Side-chain changes in a helical minibinder against a cupin type-2 domain-containing protein

The site on this cupin type-2 domain-containing protein poses a problem of mixed chemistry. Its strands and loops set nonpolar side chains among hydroxyl groups, histidines and charges, so a binder must cover greasy surface without leaving polar groups buried and unpaired. All structures and effects here are computational: prediction, not an assay, decides each outcome.

Target sequence: MSQFEKRFVHDEDLTWETVGEGLRRKIMSYDNNVMMVKVAFEKGAIGSLHSHYHTQISYVESGAFEITIEGKTEVLKQGDTYYIPPHIVHGAVALEAGVLVDVFAPFREDFV

Starting binder, 67 residues: DELEAVYALIRFVIQLAEMGDPNAIYIAYRIVRRLYDEIDGDDRDRATLRRHLDHFLDQLERKMRRQ

This is the structural model for those sequences.
């Protein structure tokens, strides 16, 4: 089922997709300009160091994370946010089981 | 600072690993291994980097075994 241009998204109608060890992803909605996804981490799960041309803003929906952005690591918890400019290396380590909400501009064509 | 240079090199290494070719993966592995062995310090930035590099080594080792 396509989440393309979906205006109302009920979280319970969507299923998680495994995308790595202790990592699951759920695409909420998107168009050509923007995409929102959720990534669920088990405790200790690692979001690999990575870069992409998409601008990213992320929000900690639950849990606590060590967020690394180009050499600086901060602990962020529920309610906190972070910003990744294009091409900046970043990663995450889940200190507790939790969920990150990632917003990309433009959309991550590699996820669909 | 020193970590900025390390992360610039990591950016190249990510690109090498994404090429997927066995030589590129081996070179990426060698660079990450050296970085991992050379990190000195127990501050949060270095401890977390060490965890990420260890994770990256595991991923690269799996790719090399699949050859």
């Amino acid at each position: 089922m396509s989440q393309f241009e979906k205006r109302f998204v009920h979280d319970e109608d969507l299923t998680w997709e495994t995308v790595g060890e202790g990592l699951r992803r759920k695409i909420m909605s998107y168009d050509n300009n923007v995409m929102m996804v959720k990534v669920a981490f088990e405790k200790g799960a690692i979001g690999s160091l990575h870069s992409h041309y998409h601008t990213q803003i992320s929000y900690v929906e639950s849990g606590a994370f060590e967020i690394t952005i180009e050499g600086k690591t901060e602990v962020l918890k529920q309610g906190d946010t972070y910003y990744i400019p294009p091409h900046i290396v970043h990663g995450a380590v889940a200190l507790e089981a939790g969920v990150l909400v990632d917003v990309f501009a433009p959309f991550r064509e590699d996820f669909v | 600072d020193e970590l900025e240079a390390v992360y610039a090199l990591i950016r190249f290494v990510i690109q090498l690993a994404e090429m997927g070719d066995p030589n590129a993966i081996y070179i990426a592995y060698r660079i990450v291994r050296r970085l991992y062995d050379e990190i000195d310090g127990d501050d949060r930035d270095r401890a977390t980097l060490r965890r990420h590099l260890d994770h990256f080594l595991d991923q690269l080792e799996r790719k090399m075994r699949r050859q």

Binder helix 1 faces target loop residues including Leu49, Glu70 and Val89. Helix 3 lies against strand residues including Ile46, Glu66, Thr73 and Val93, and also reaches Ser48 and Leu49. Each mutant is made from, and compared with, the best design so far, called the working design. Mutated residues always belong to the binder, and the partners they touch to the target.

Mutant 1. Histidine 55 to tryptophan and arginine 62 to histidine alter helix 3. His55 packs against target Ile46 and Ser48 and hydrogen-bonds to the latter, while Arg62 forms a salt bridge with Glu21. The model says the pair weakens the interface, and it is discarded. No reliable pose emerges. The bulky indole may disrupt the Ser48 bond, or the lost charge may matter.

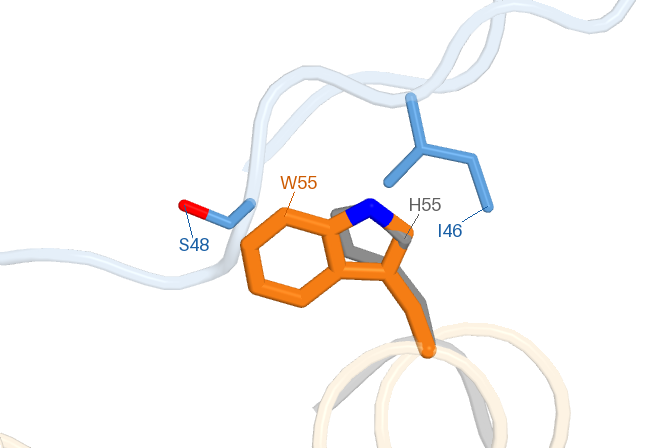
Histidine 55 to tryptophan beside target Ile46 and Ser48, with the old side chain gray, the new one orange and target residues blue. Dashes in these pictures mark polar contacts in a single prediction; some don't hold up in repeat predictions, and the text doesn't count them.

Mutant 2. Tyrosine 7 to valine replaces a helix 1 ring that touches target Leu49, Thr68, Glu70, Gly71 and Val89. The variant is predicted to enhance affinity and becomes the working design. Valine touches only Glu70 and Val89. Binder Arg11 gains a salt bridge with Glu70, while binder Ile14 loses Leu49. The smaller side chain probably lets the helix settle more favorably, despite covering less surface.

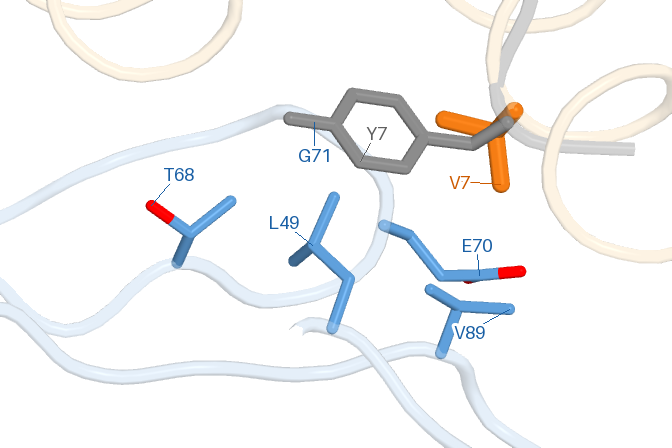
Tyrosine 7 to valine with target Leu49, Thr68, Glu70, Gly71 and Val89.

Mutant 3. Valine 7 to threonine accompanies arginine 11 to tryptophan. Both old residues touch target Val89 and Glu70, the arginine holding Glu70 by a salt bridge. Predicted affinity worsens, and neither mutation is kept. Thr7 meets Gly71, and Trp11 lies against His50, Ser51 and Val89, hydrogen-bonding to Ser51. Binder Asp1 gains a salt bridge with Lys72, but binder Ile14 loses its contacts and binder Glu4 approaches the like-charged Glu70. The shifted helix apparently gives up more than it gains.

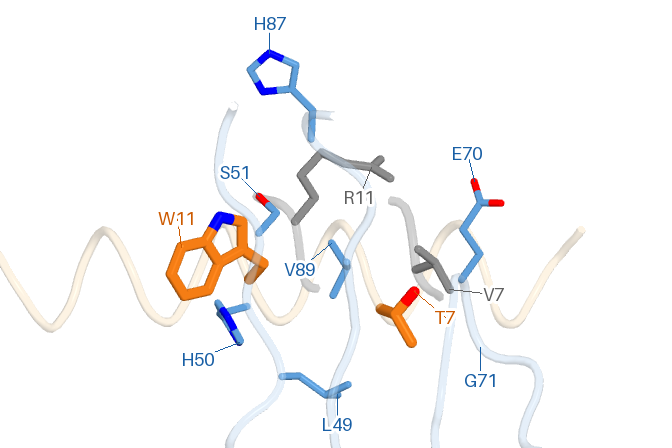
Arginine 11 to tryptophan and valine 7 to threonine near target His50, Ser51, Glu70, Gly71 and Val89.

Mutant 4. Histidine 55 to phenylalanine is paired with arginine 62 to lysine. His55 still contacts target Ile46 and bonds to Ser48, whereas Arg62 now only grazes Glu21. With these mutations, the binder is predicted to hold the target far less firmly, and both are dropped. The model cannot place it confidently. Since lysine preserves the charge, suspicion falls on phenylalanine, whose ring cannot supply histidine's hydrogen bond.

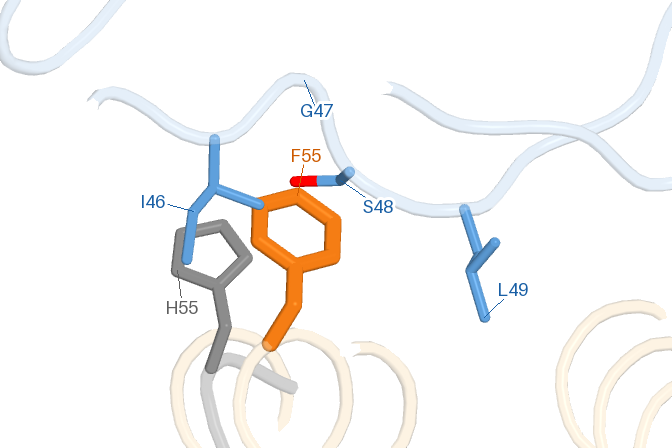
Histidine 55 to phenylalanine, laid onto the earlier pose, with target Ile46, Gly47, Ser48 and Leu49.

Mutant 5. Valine 7 to lysine changes a side chain resting on target Glu70 and Val89. Given this mutation, the model expects greatly diminished binding, so valine stays. There is no dependable pose. Although lysine could in principle pair with Glu70, this position also faces nonpolar Val89, and partly burying a charge there may cost too much.

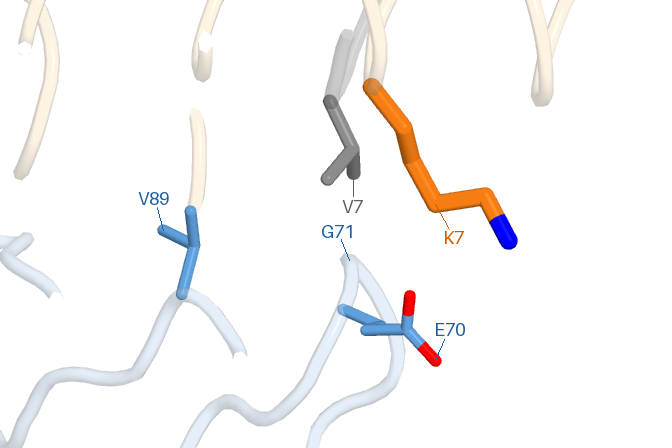
Valine 7 to lysine with target Glu70, Gly71 and Val89.

Mutant 6. Isoleucine 10 to leucine, isoleucine 14 to alanine and arginine 51 to lysine span both contacting helices. Ile10 touches target Leu49, and Ile14 touches His50 and Val89. Arg51 lies against Ile46 and Val93 and forms a salt bridge with Glu66. This variant is a much weaker predicted binder than the working design and is set aside. Its placement is uncertain. Reduced nonpolar packing and lysine's shorter reach are plausible causes that cannot be separated.

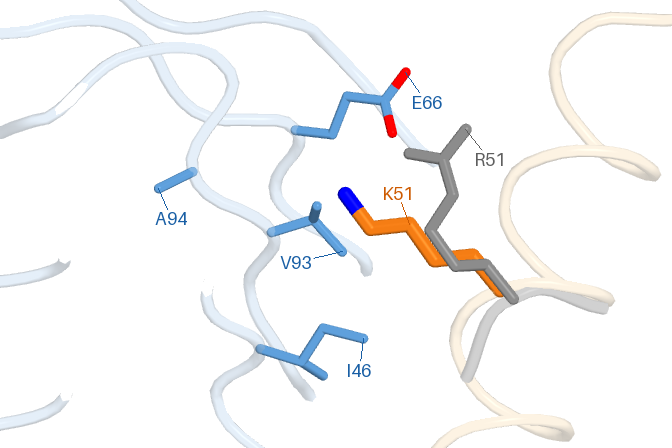
Arginine 51 to lysine, laid onto the earlier pose, with target Ile46, Glu66, Val93 and Ala94.

Mutant 7. Arginine 11 to alanine comes with glutamate 38 to asparagine in helix 2 and glutamate 61 to alanine in helix 3. Only Arg11 has steady partners, target Glu70 and Val89. The model says the combination weakens the interface, and it is not retained. Ala11 scarcely reaches Val89, and the other new residues make no steady contact. Losing arginine's salt bridge and packing is the likeliest explanation.

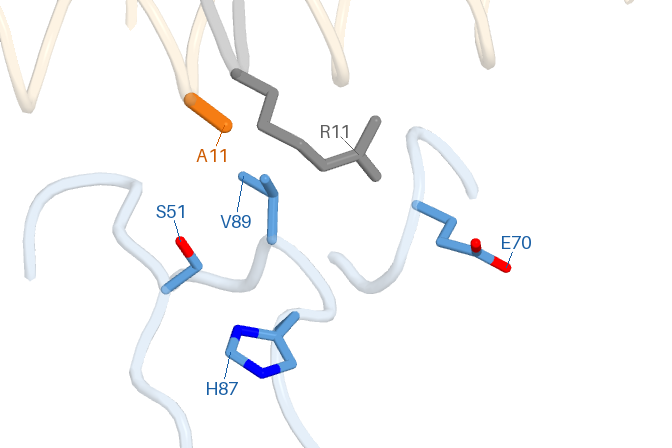
Arginine 11 to alanine with target Ser51, Glu70, His87 and Val89.

Mutant 8. Arginine 44 to leucine and aspartate 45 to serine change neighbors in helix 3. Arg44 forms a salt bridge with target Glu66 and touches Thr73 and Val75. Asp45 rests on Lys72 and hydrogen-bonds to the Thr73 backbone. Together the mutations are predicted to enhance affinity, and both enter the working design. Leu44 packs against Glu66, Thr73 and Glu74, Ser45 keeps aspartate's contacts, and binder Phe56 gains Leu49. Nonpolar cover for the strand and a neutral hydrogen-bonding group may be cheaper to bury than two charges.

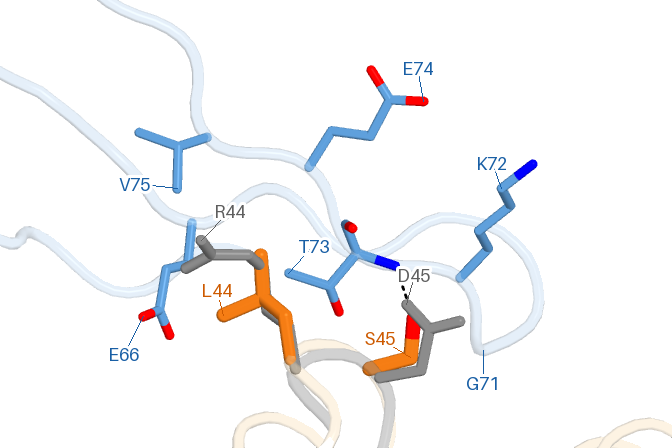
Arginine 44 to leucine and aspartate 45 to serine with target Glu66, Lys72, Thr73, Glu74 and Val75.

Mutant 9. Serine 45 to aspartate and glutamine 59 to glutamate affect two helix 3 hydrogen bonds, to the target's Thr73 backbone and Ser48 respectively. Predicted affinity worsens sharply, and the working design stands. No pose is trustworthy. Aspartate was tolerated earlier, so Glu59, which loses glutamine's donor group, is a reasonable suspect, although Asp45 may fare differently without its former arginine neighbor.

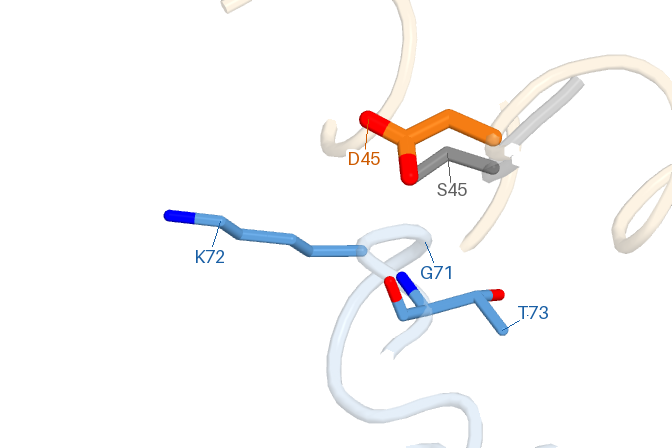
Serine 45 to aspartate, laid onto the earlier pose, with target Gly71, Lys72 and Thr73.

Mutant 10. Isoleucine 14 to leucine, alanine 47 to arginine and threonine 48 to valine are introduced together. Ile14 touches target His50 and Val89, Ala47 has no steady partner, and Thr48 touches Glu66 and Thr73, hydrogen-bonding to Glu66. The binder is now predicted to hold the target more firmly, and all three carry forward. Leu14 meets Leu49 and His50, Arg47 makes no steady contact, and Val48 keeps threonine's packing without its bond. Binder Arg51 loses its Glu66 salt bridge, and binder Leu44 retains only Thr73. Polar pairing with Glu66 thus seems dispensable, though the source of the gain is unresolved.

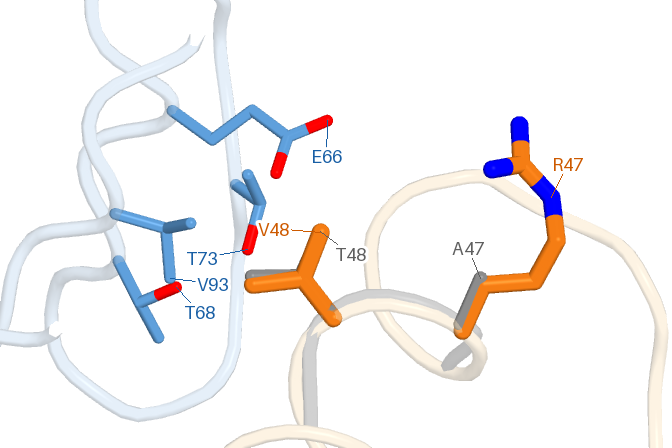
Threonine 48 to valine and alanine 47 to arginine with target Glu66, Thr68, Thr73 and Val93.

Mutant 11. Leucine 44 to asparagine and histidine 55 to asparagine replace residues touching target Thr73 and the Ile46/Ser48 patch, respectively. The model expects much diminished binding, and both are rejected. It finds no convincing pose. Asparagine can hydrogen-bond, but may be too short to reproduce either leucine's packing or histidine's combination of reach and ring surface.

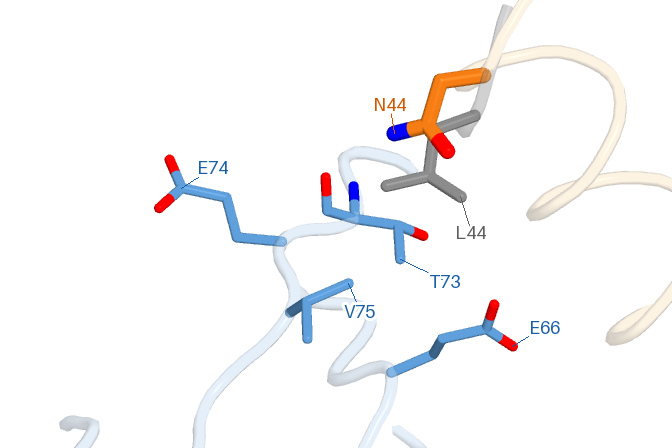
Leucine 44 to asparagine, laid onto the earlier pose, with target Glu66, Thr73, Glu74 and Val75.

Mutant 12. Valine 7 to alanine joins phenylalanine 56 to methionine in helix 3. Val7 touches target Glu70 and Val89, while Phe56 only brushes Leu49. This variant is a stronger predicted binder and becomes the working design. Ala7 touches Glu70 alone, and Met56 remains marginal. Binder Leu3 reaches Gly71, binder Glu4 meets Glu70 despite their like charges, and binder Leu14 loses Leu49. Alanine may let the start of helix 1 approach more closely, but methionine could also contribute.

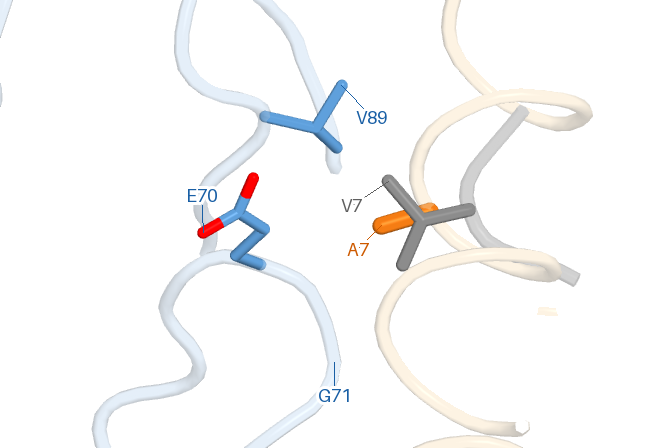
Valine 7 to alanine with target Glu70, Gly71 and Val89.

Mutant 13. Arginine 11 to serine, aspartate 37 to glutamate and leucine 44 to phenylalanine are combined. Arg11 now hydrogen-bonds to target His87 and packs against it and Val89. Asp37, in helix 2, has no steady partner, and Leu44 touches Thr73. The model says the set weakens the interface, so it is abandoned. Ser11 only skims Ser51 and Val89, and Glu37 has no steady contact. Phe44 spreads over Glu66, Thr73 and Val75, and binder Met56 gains Leu49, but these additions apparently cannot offset losing arginine.

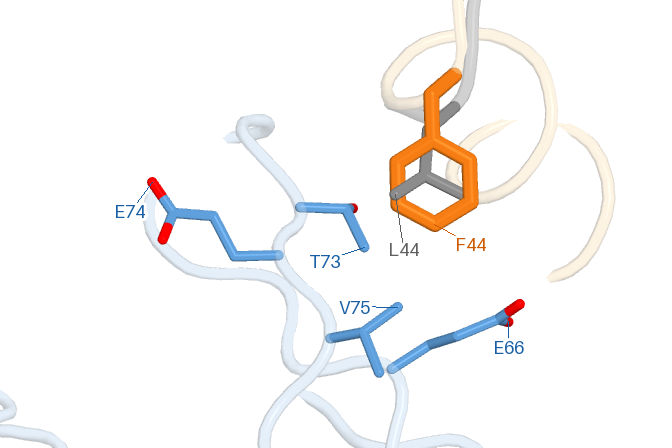
Leucine 44 to phenylalanine with target Glu66, Thr73, Glu74 and Val75.

Mutant 14. Aspartate 40 to lysine reverses the charge of a binder loop residue with no steady target contact. The mutation is predicted to be roughly affinity-neutral and is not adopted. Lysine likewise finds no steady partner, which probably explains the indifference.

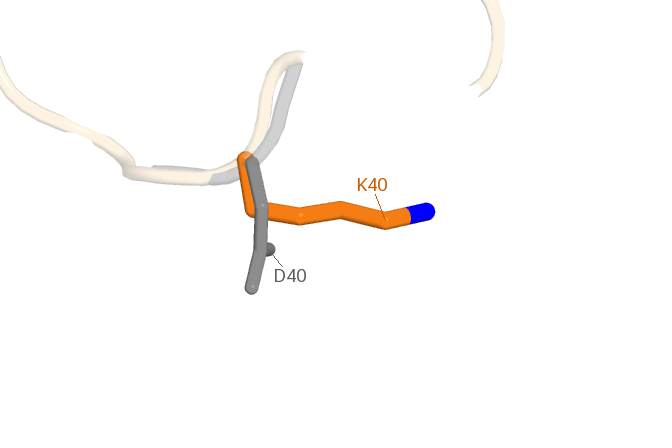
Aspartate 40 to lysine, with no target residue close enough to be drawn.

Mutant 15. Valine 48 to tyrosine changes a helix 3 side chain seated against target Glu66 and Thr73. Predicted affinity falls steeply, and valine remains. The complex has no well-defined pose. A space that accommodates threonine or valine is probably too shallow for an aromatic ring.

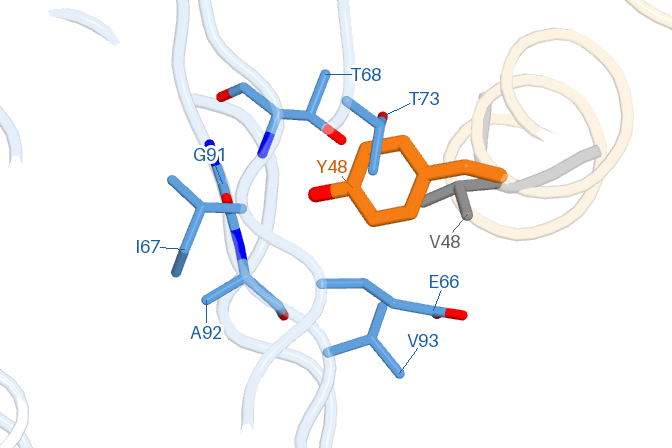
Valine 48 to tyrosine, laid onto the earlier pose, near target Glu66, Thr68, Thr73 and Val93.

Mutant 16. Glycine 41 to proline accompanies histidine 52 to glutamine. Gly41 lies in a loop without steady target contact, while His52, in helix 3, packs against target Leu49, Gly91 and Val93. The binder is predicted to hold the target far less firmly, and neither mutation is kept. No secure pose results. Glutamine may not fill the space of the flat imidazole, or proline may distort the loop preceding helix 3.

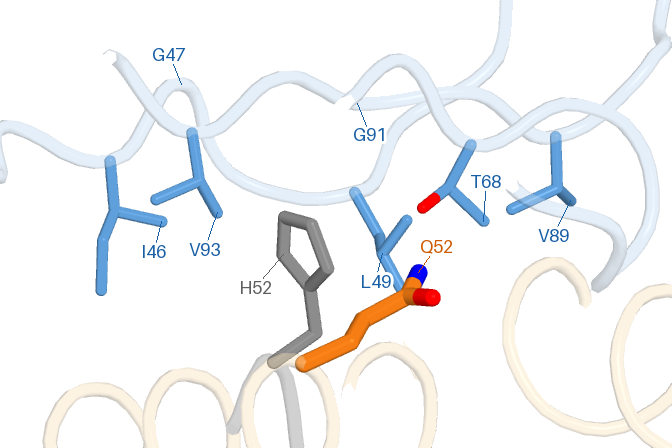
Histidine 52 to glutamine, laid onto the earlier pose, near target Leu49, Gly91 and Val93.

The best design overall is mutant 12, which has a confidently modelled interface and far better predicted binding than the start. It carries Ala7, Leu14, Leu44, Ser45, Arg47, Val48 and Met56.

Final binder: DELEAVAALIRFVLQLAEMGDPNAIYIAYRIVRRLYDEIDGDDLSRRVLRRHLDHMLDQLERKMRRQ

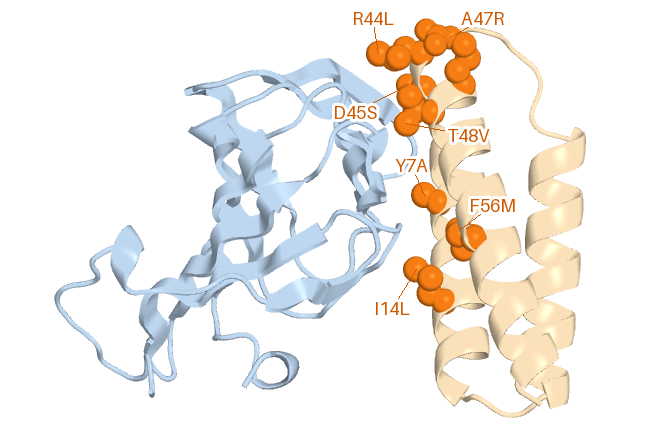
The final complex, with the target pale blue, the binder pale orange and side chains that differ from the start as orange spheres.

On helix 1, the predictions favor a small nonpolar residue at position 7 beside target Glu70, aliphatic residues at 10 and 14 against Leu49 and His50, and arginine at 11 reaching His87 and Val89. On helix 3, they favor leucine at 44 and compact valine at 48 over target Thr73, with serine at 45 bonding to its backbone. They also favor retaining binder Arg51 against target Val93 and the Gly44 backbone, binder His52 against Leu49, Gly91 and Val93, and binder His55 and Gln59 bonding to target Ser48. Most of these preferences rest on combined mutations.

The clearest things to avoid, each tested alone, are lysine at 7 and tyrosine at 48. Every mutant replacing Arg11 or His55 also loses predicted affinity. Overall, the model favors side chains that fit closely and preserve the Ser48 and Thr73 hydrogen bonds over added bulk or extra salt bridges.